Client: The target is a HIT family protein, with this sequence: MNHTADNCIFCKIIDGQILCSKVYEDEHVLAFLDISQVTKGHTLVIPKVHKQDIFALTPEIASHIFSVVPKIANAIKAEFNPVGFNLLNNNGEKAGQTVFHFHLHLIPRYGENDGFGAVWKSHQNEYTMENLQNIASTIANSVK

The starting minibinder is: GDDDEREAEVRSYRRQGERRLRRAERILRELAESGDDDSVARMRAQELRSSGLIMLLFVEIFSQ

Computed backbone of the complex, before any changes:
């Protein structure tokens, strides 16, 4: 499926066709509350330029996003005093992405039963140090 | 023209929004019944529900 700005609900929010609970906005970035509120203060930060996912992001757009993220996170911390904080970005349907406009979740944490959970299975025992060194070299050689 | 394009867009968002809500409910029901601790499926279901609701807000705004 081809995901473009024309049928993107986040683009509709950016241009004002769909209302949002705005947290922050500048020339390059819009942040607004996720209506799910997985935890109180759950916020989305998105670029105003339509980019589908992390693989489409440019260094300039990434810089705009992360120059703002700490300001927003500190505001949430000051107002709600969370005990922790998660940043989450899902890329691809199999990783849980269903809106194909890059978005970073800011999820304040309030304890074990606050509404957010991630389950990870360790496969540490399946890898020797040599395996890890080879994996790392393969990735490093492909970083441009 | 523009009214026809908007009407088609509204119908498309209504279909997509309703589908997303149904899919989210199905995933959450299956997770509850199985007892699976599948955090990726749960995250996907929550985003489907949120985006589906947003699509239906668009429908309410522009179906008048």
């Amino acid at each position: 499926m081809n995901h473009t700005a024309d049928n993107c609900i986040f683009c509709k929010i950016i241009d004002g066709q769909i209302l949002c609970s705005k947290v922050y906005e500048d020339e390059h970035v819009l942040a607004f509350l996720d209506i799910s509120q997985v935890t109180k203060g759950h916020t989305l930060v998105i670029p105003k330029v339509h980019k589908q996912d992390i693989f489409a992001l440019t260094p300039e757009i990434a810089s705009h996003i992360f120059s703002v993220v700490p300001k927003i996170a500190n505001a949430i911390k000051a107002e709600f005093n969370p005990v922790g904080f998660n940043l989450l970005n899902n890329n691809g349907e199999k990783a849980g992405q269903t809106v194909f406009h890059f978005h970073l979740h800011l999820i304040p944490r309030y304890g074990e039963n606050d509404g957010f959970g991630a389950v990870w299975k360790s496969h540490q025992n399946e890898y020797t140090m040599e395996n890890l060194q080879n994996i790392a070299s393969t990735i490093a050689n492909s970083v441009k | 023209g523009d009214d026809d394009e908007r009407e088609a867009e509204v119908r498309s968002y209504r279909r997509q929004g309703e589908r997303r809500l149904r899919r989210a409910e199905r995933i959450l029901r299956e997770l509850a019944e199985s007892g699976d601790d599948d955090s990726v499926a749960r995250m996907r279901a929550q985003e489907l529900r949120s985006s589906g609701l947003i699509m239906l807000l668009f429908v309410e705004i522009f179906s008048q």

Consultant: Every structure and outcome here comes from computational prediction, judged at the binding interface, and none is measured.

Client: True or false: Y13V/D37H/F62Y would cost the binder some binding.

Consultant: True, binding is predicted to drop. On the binder's first helix, Tyr13 hydrogen-bonds to the target's Asn7 backbone and rests against Ile9 and Lys12. Valine seems too short to reach them. The binder's loop also loosens from target Val119, while Tyr62 keeps the contact with target Gln17.

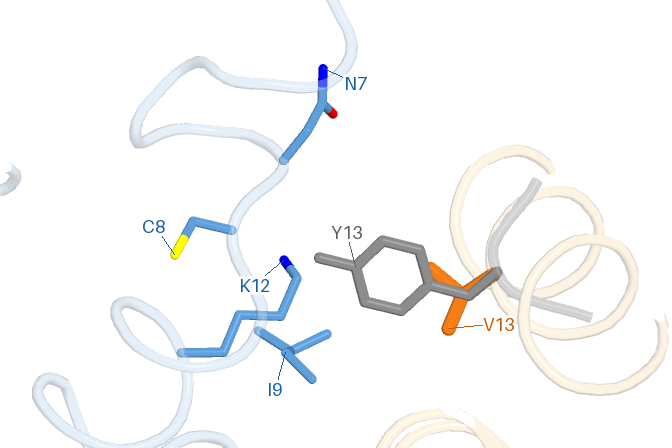
Y13V beside Asn7, Ile9 and Lys12, with the old side chain gray, the new one orange and target residues blue. Dashes in these pictures mark polar contacts in a single prediction; some don't hold up in repeat predictions, and the text doesn't count them.

Client: Does E9G/R44N/L48M improve recognition of the target?

Consultant: No, predicted recognition is far worse, with no reliable pose. Glycine cannot make Glu9's salt bridge to target Lys12 and tends to weaken helices. The other swaps alter second-helix residues lying against target Thr98, so the cause is unclear.

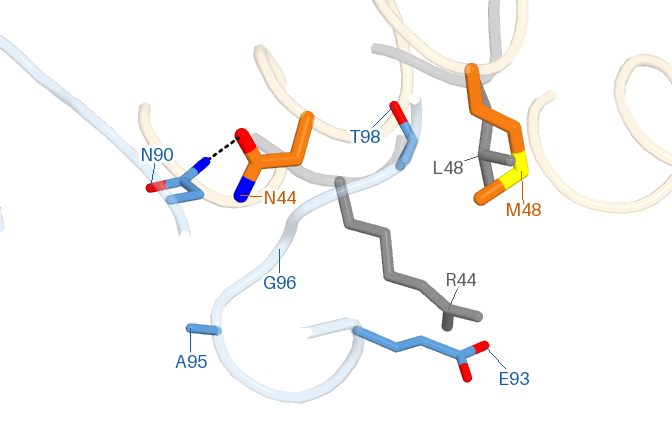
R44N/L48M near the target's Gly96 and Thr98.

Client: Is R20S/S39F/R44L a favourable change?

Consultant: No, it is predicted to be unfavourable. Ser20 loses arginine's hydrogen bond to the target's Thr98 backbone. Phe39 reaches target Leu88, Phe116 and Gly117 but gives up serine's backbone bond to Val119, and Leu44 keeps arginine's contacts. The added packing may not repay the lost bonds.

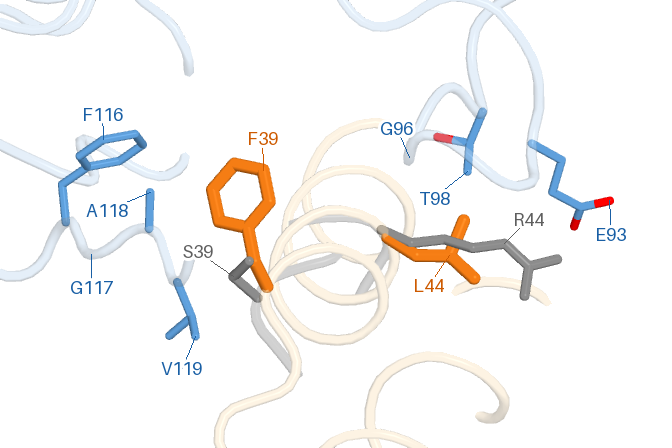
S39F/R44L with the target's Gly96, Thr98, Phe116 and Val119.

Client: With R20D, would the complex be more or less stable?

Consultant: Much less stable in the prediction, and the binder's placement becomes uncertain. Arg20 donates a hydrogen bond to the target's Thr98 backbone. Aspartate cannot, and its negative charge probably suits that spot poorly.

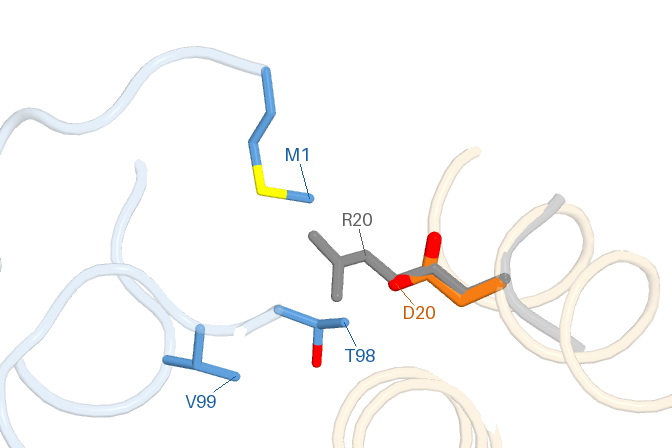
R20D near the target's Thr98 and Val99.

Client: True or false: R20S/L53F/I61R would weaken binding.

Consultant: False; predicted binding is about the same, so the starting design stays. Ser20 again loses target Thr98, and Phe53 touches target Ile35 as leucine does. Where Ile61 only grazes the target, arginine hydrogen-bonds to the backbone of Gly16 and Gln17. Gain and loss may cancel.

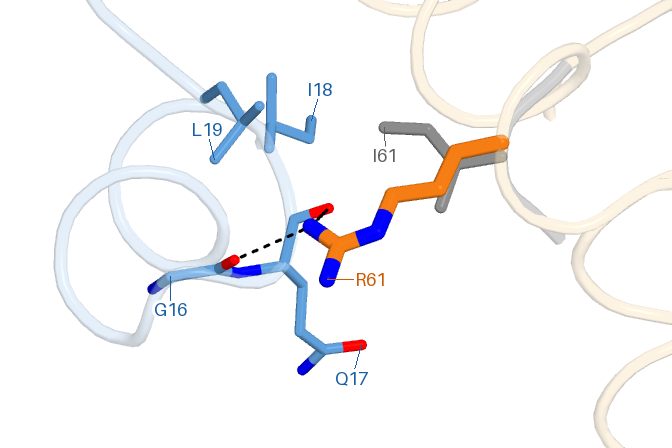
I61R beside the target's Gly16 and Gln17.

Client: Does D37F/L48T/S51L give better recognition?

Consultant: No, it is predicted to be far worse, without a dependable pose. Binder Ser51 sits close to target Ile9, Thr98 and Val99, where leucine might crowd the interface. But the variant also replaces Asp37, against target Val119, and Leu48, against Thr98.

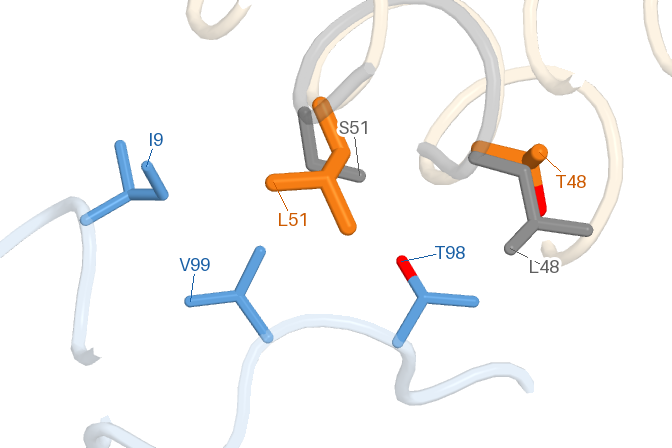
S51L/L48T near the target's Ile9, Thr98 and Val99.

Client: Could you say whether Y13W/E47D/S50M is favourable?

Consultant: It is computed to be highly unfavourable, and no trustworthy pose emerges. All three original residues hydrogen-bond to the target: Tyr13 to Asn7, Glu47 to Thr98 and His103, and Ser50 to Asp34. I cannot tell which swap does the damage.

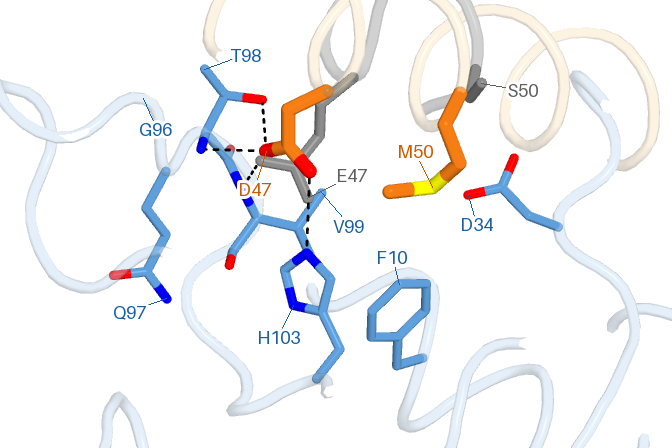
E47D/S50M among the target's Phe10, Asp34, Thr98 and His103.

Client: If L48S/I54T/I61V went in, would the complex be more or less stable?

Consultant: Less stable, by prediction, with the pose in doubt. Binder Ile54 lies against target Ile9 and Ile18, and Leu48 against Thr98. Smaller, polar replacements plausibly cover those surfaces less well. Ile61 has little contact to lose.

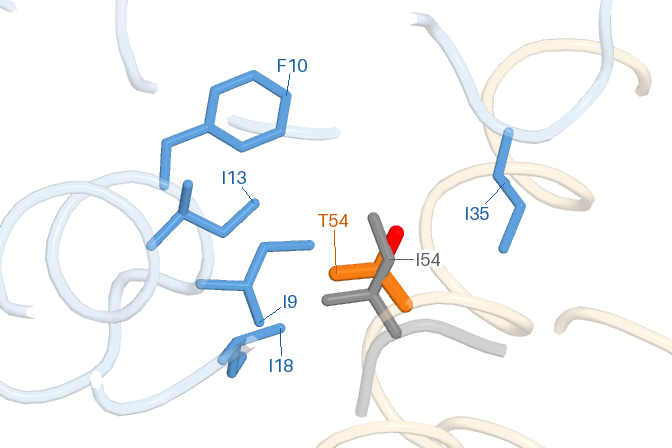
I54T near the target's Ile9, Ile13 and Ile18.

Client: True or false: R44E/E47K/F62Y would cost binding.

Consultant: True, the predicted loss is large, and no convincing pose forms. Two charges reverse beside the target's Thr98 loop. Lysine cannot accept hydrogen bonds as binder Glu47 does, which is a likely problem, though the swaps are not separated.

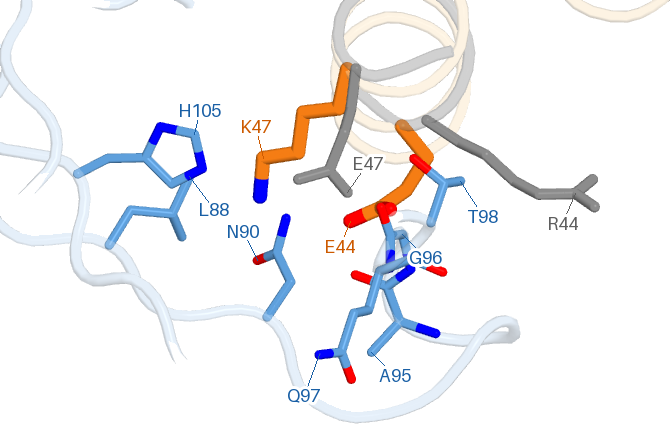
E47K/R44E laid onto the earlier design's pose, near the target's Gly96, Thr98 and His105.

Client: Does D37N/S39T/E47D improve recognition?

Consultant: No, modelled recognition worsens. Asn37 and Thr39 still engage target Val119, and Asp47 keeps glutamate's bonds to target Thr98 and His103 while adding one to the Val99 backbone. Some packing on target Gly96, Val99 and Val119 goes, but the contacts do not clearly explain the decline.

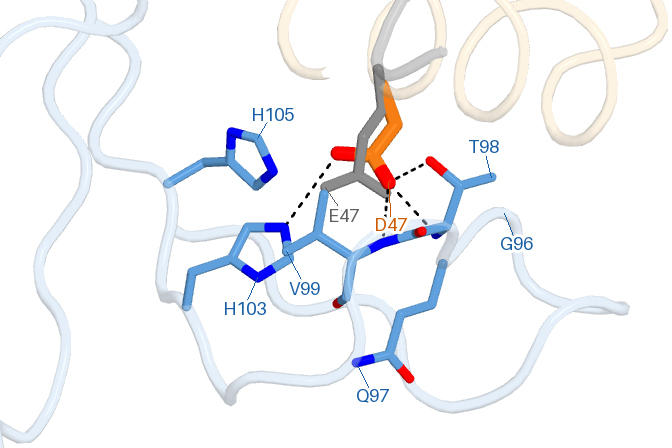
E47D with the target's Thr98, Val99 and His103.

Client: Is S39T/R49E/S50M favourable for binding?

Consultant: Yes, it is predicted to be favourable, and becomes the best design so far. Met50 trades serine's hydrogen bond to target Asp34 for packing against Phe10, Asp34, Ile35 and Leu44, a largely hydrophobic pocket that should suit methionine. Binder Gln46 now bonds to that aspartate instead. Thr39 keeps the backbone bond to target Val119, and Glu49 only brushes target Ser36.

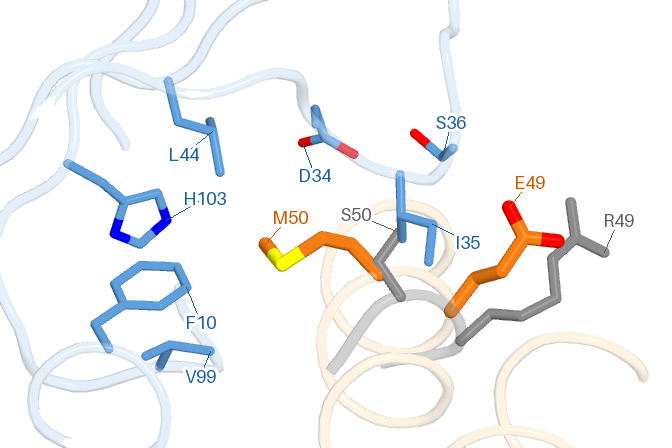
S50M/R49E with the target's Phe10, Asp34, Ile35, Ser36 and Leu44.

Client: Would adding R20K/Q46F/F58Y to that design make the complex more or less stable?

Consultant: Far less stable, the model suggests, with no reliable placement. Phenylalanine cannot reproduce Gln46's hydrogen bonds to target Asp34 and Ser36. The other swaps look milder, but both alter contact residues and could contribute.

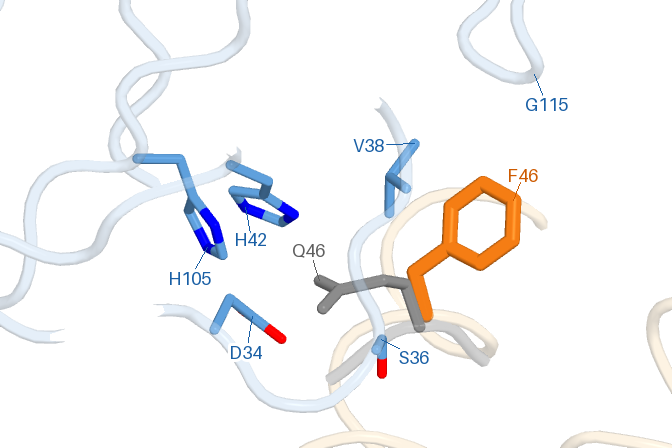
Q46F near the target's Asp34, Ser36 and Val38.

Client: True or false: I61R alone would cost some binding.

Consultant: False; predicted binding improves, making this the best design so far. Near the end of the binder's second helix, isoleucine only skims target Gln17, Ile18 and Leu19. Arginine hydrogen-bonds to the backbone of Gly16 and Gln17, so its reach and donor groups probably explain the gain.

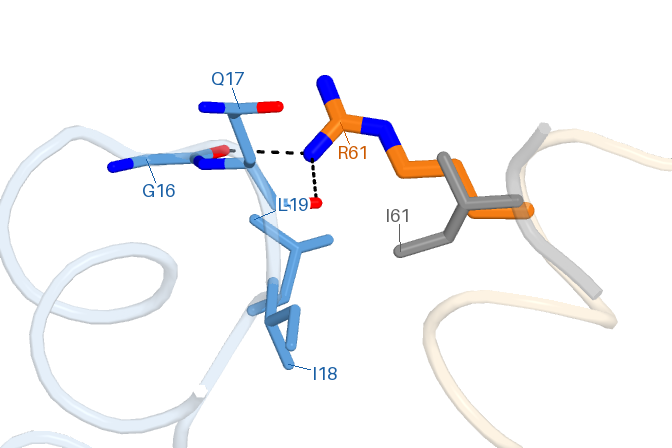
I61R with the target's Gly16, Gln17, Ile18 and Leu19.

Client: Does M50S confer better recognition?

Consultant: No, predicted recognition falls. Serine bonds to target Asp34 and Ser36 but gives up methionine's packing on Phe10, Ile35 and Leu44, and neighbouring hydrogen bonds rearrange. This single reversal suggests that filling the pocket is worth more than those polar contacts.

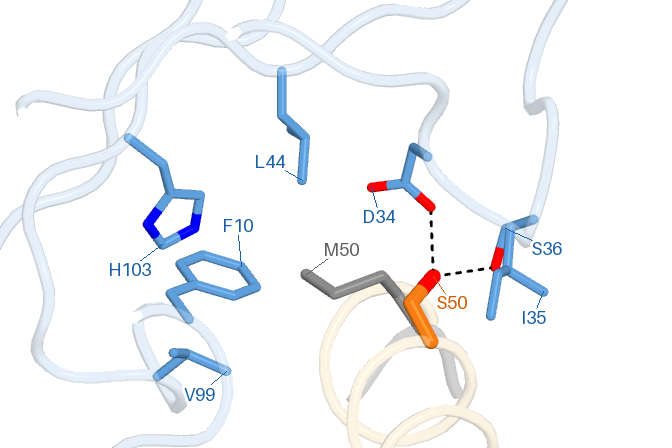
M50S beside the target's Phe10, Asp34, Ser36 and Leu44.

Client: Would L48F/E49G/R61Y be a favourable change?

Consultant: No, the prediction is strongly unfavourable. Tyr61 hardly meets target Gln17 and loses arginine's backbone bonds. Phe48 still touches target Thr98, while Gly49 gives up a faint contact and may loosen the helix.

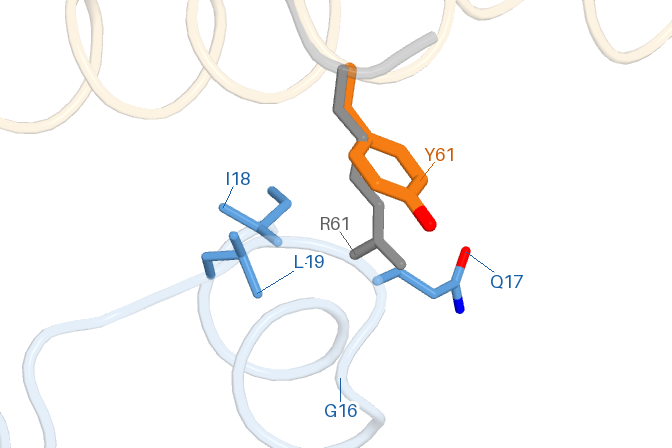
R61Y near the target's Gly16 and Gln17.

Client: With F58V, is the complex more or less stable?

Consultant: Less stable, as computed. Binder Phe58 spans target Lys12 and Ile18, whereas valine reaches only Ile18. Binder Leu57 picks up target Ile35, apparently too little to replace the broad ring.

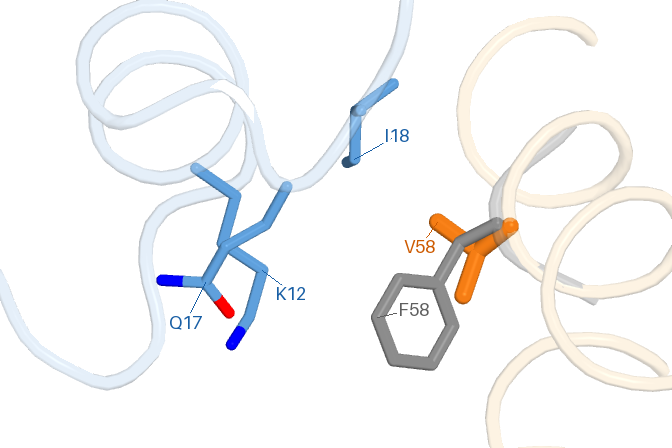
F58V with the target's Lys12 and Ile18.

Client: True or false: R44K/Q46H/R61I would lose binding.

Consultant: True, a large loss is predicted, even though Lys44 gains a salt bridge to target Glu93. His46 keeps glutamine's bond to target Asp34 but not to Ser36. Ile61 touches target Leu19 but forfeits arginine's backbone bonds, undoing an established gain, which probably explains part of the drop.

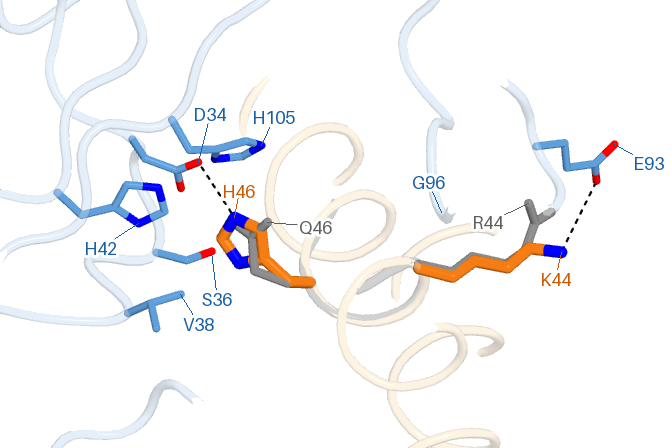
Q46H/R44K with the target's Asp34, Ser36 and Glu93.

Client: Does M43N/E47D/I54Y improve recognition?

Consultant: Yes, predicted recognition improves, and this is now the best design so far. Asn43 exchanges methionine's contact with target Leu88 for hydrogen bonds to Asn90 and the Ala95 backbone. Asp47 loses glutamate's bonds to target Asn90 and His105 but holds Thr98, Val99 and His103. Tyr54 leaves target Ile9, keeps Ile13 and Ile18, reaches Phe32 and Ile35, and bonds to the Leu33 backbone. E47D also appears in two poorer variants, so its partners may matter, but none can be credited alone.

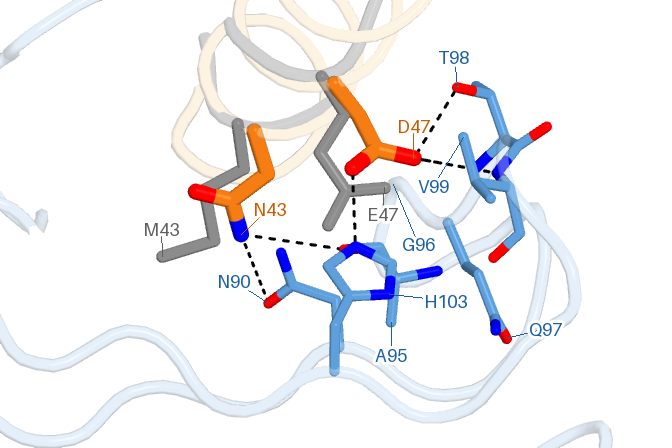
E47D/M43N with the target's Asn90, Ala95, Thr98 and His103.

Client: Is R44M/Q46H/F62H favourable?

Consultant: It is predicted to be neutral, and is not kept. Met44 retains target Gly96 but loses Thr98, and His46 retains target Asp34 but loses Ser36. His62 takes over Arg61's bond to the target's Gln17 backbone. Small gains elsewhere may offset the losses.

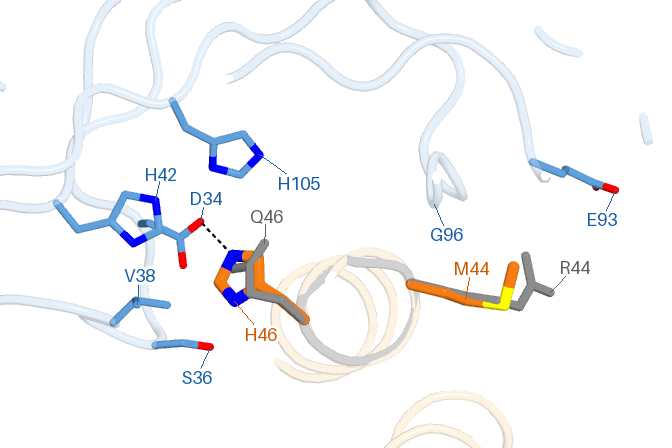
Q46H/R44M with the target's Asp34, Ser36 and Gly96.

Client: Which design is best overall?

Consultant: The one carrying S39T/M43N/E47D/R49E/S50M/I54Y/I61R, predicted to bind far better than the start, with a confidently modelled interface. Its sequence is: GDDDEREAEVRSYRRQGERRLRRAERILRELAESGDDDTVARNRAQDLEMSGLYMLLFVERFSQ

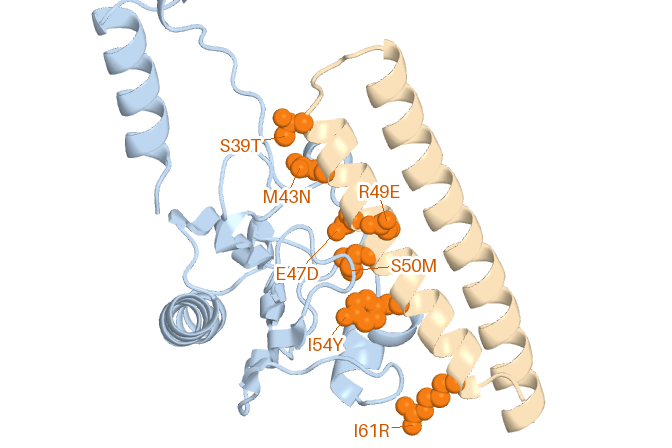
The final complex, with the target pale blue, the binder pale orange and the changed side chains as orange spheres.

Client: What does this target want from a binder?

Consultant: The predictions favour a second helix that combines hydrophobic packing with hydrogen bonds to the target's backbone. Single swaps support methionine at binder position 50 for the Phe10 pocket, a large ring at 58 across Lys12 and Ile18, and arginine at 61 for Gly16 and Gln17. Combined swaps suggest tyrosine at 54, asparagine at 43, an acidic residue at 47 facing Thr98 and His103, and a hydrogen-bonding residue at 46 for Asp34. On the first helix, they favour keeping Tyr13 and Arg20.

Avoid aspartate at binder position 20 and shrinking 50 or 58. Lysine at 47, phenylalanine at 46 and glycine in the helices also look risky, though each appears only alongside other swaps.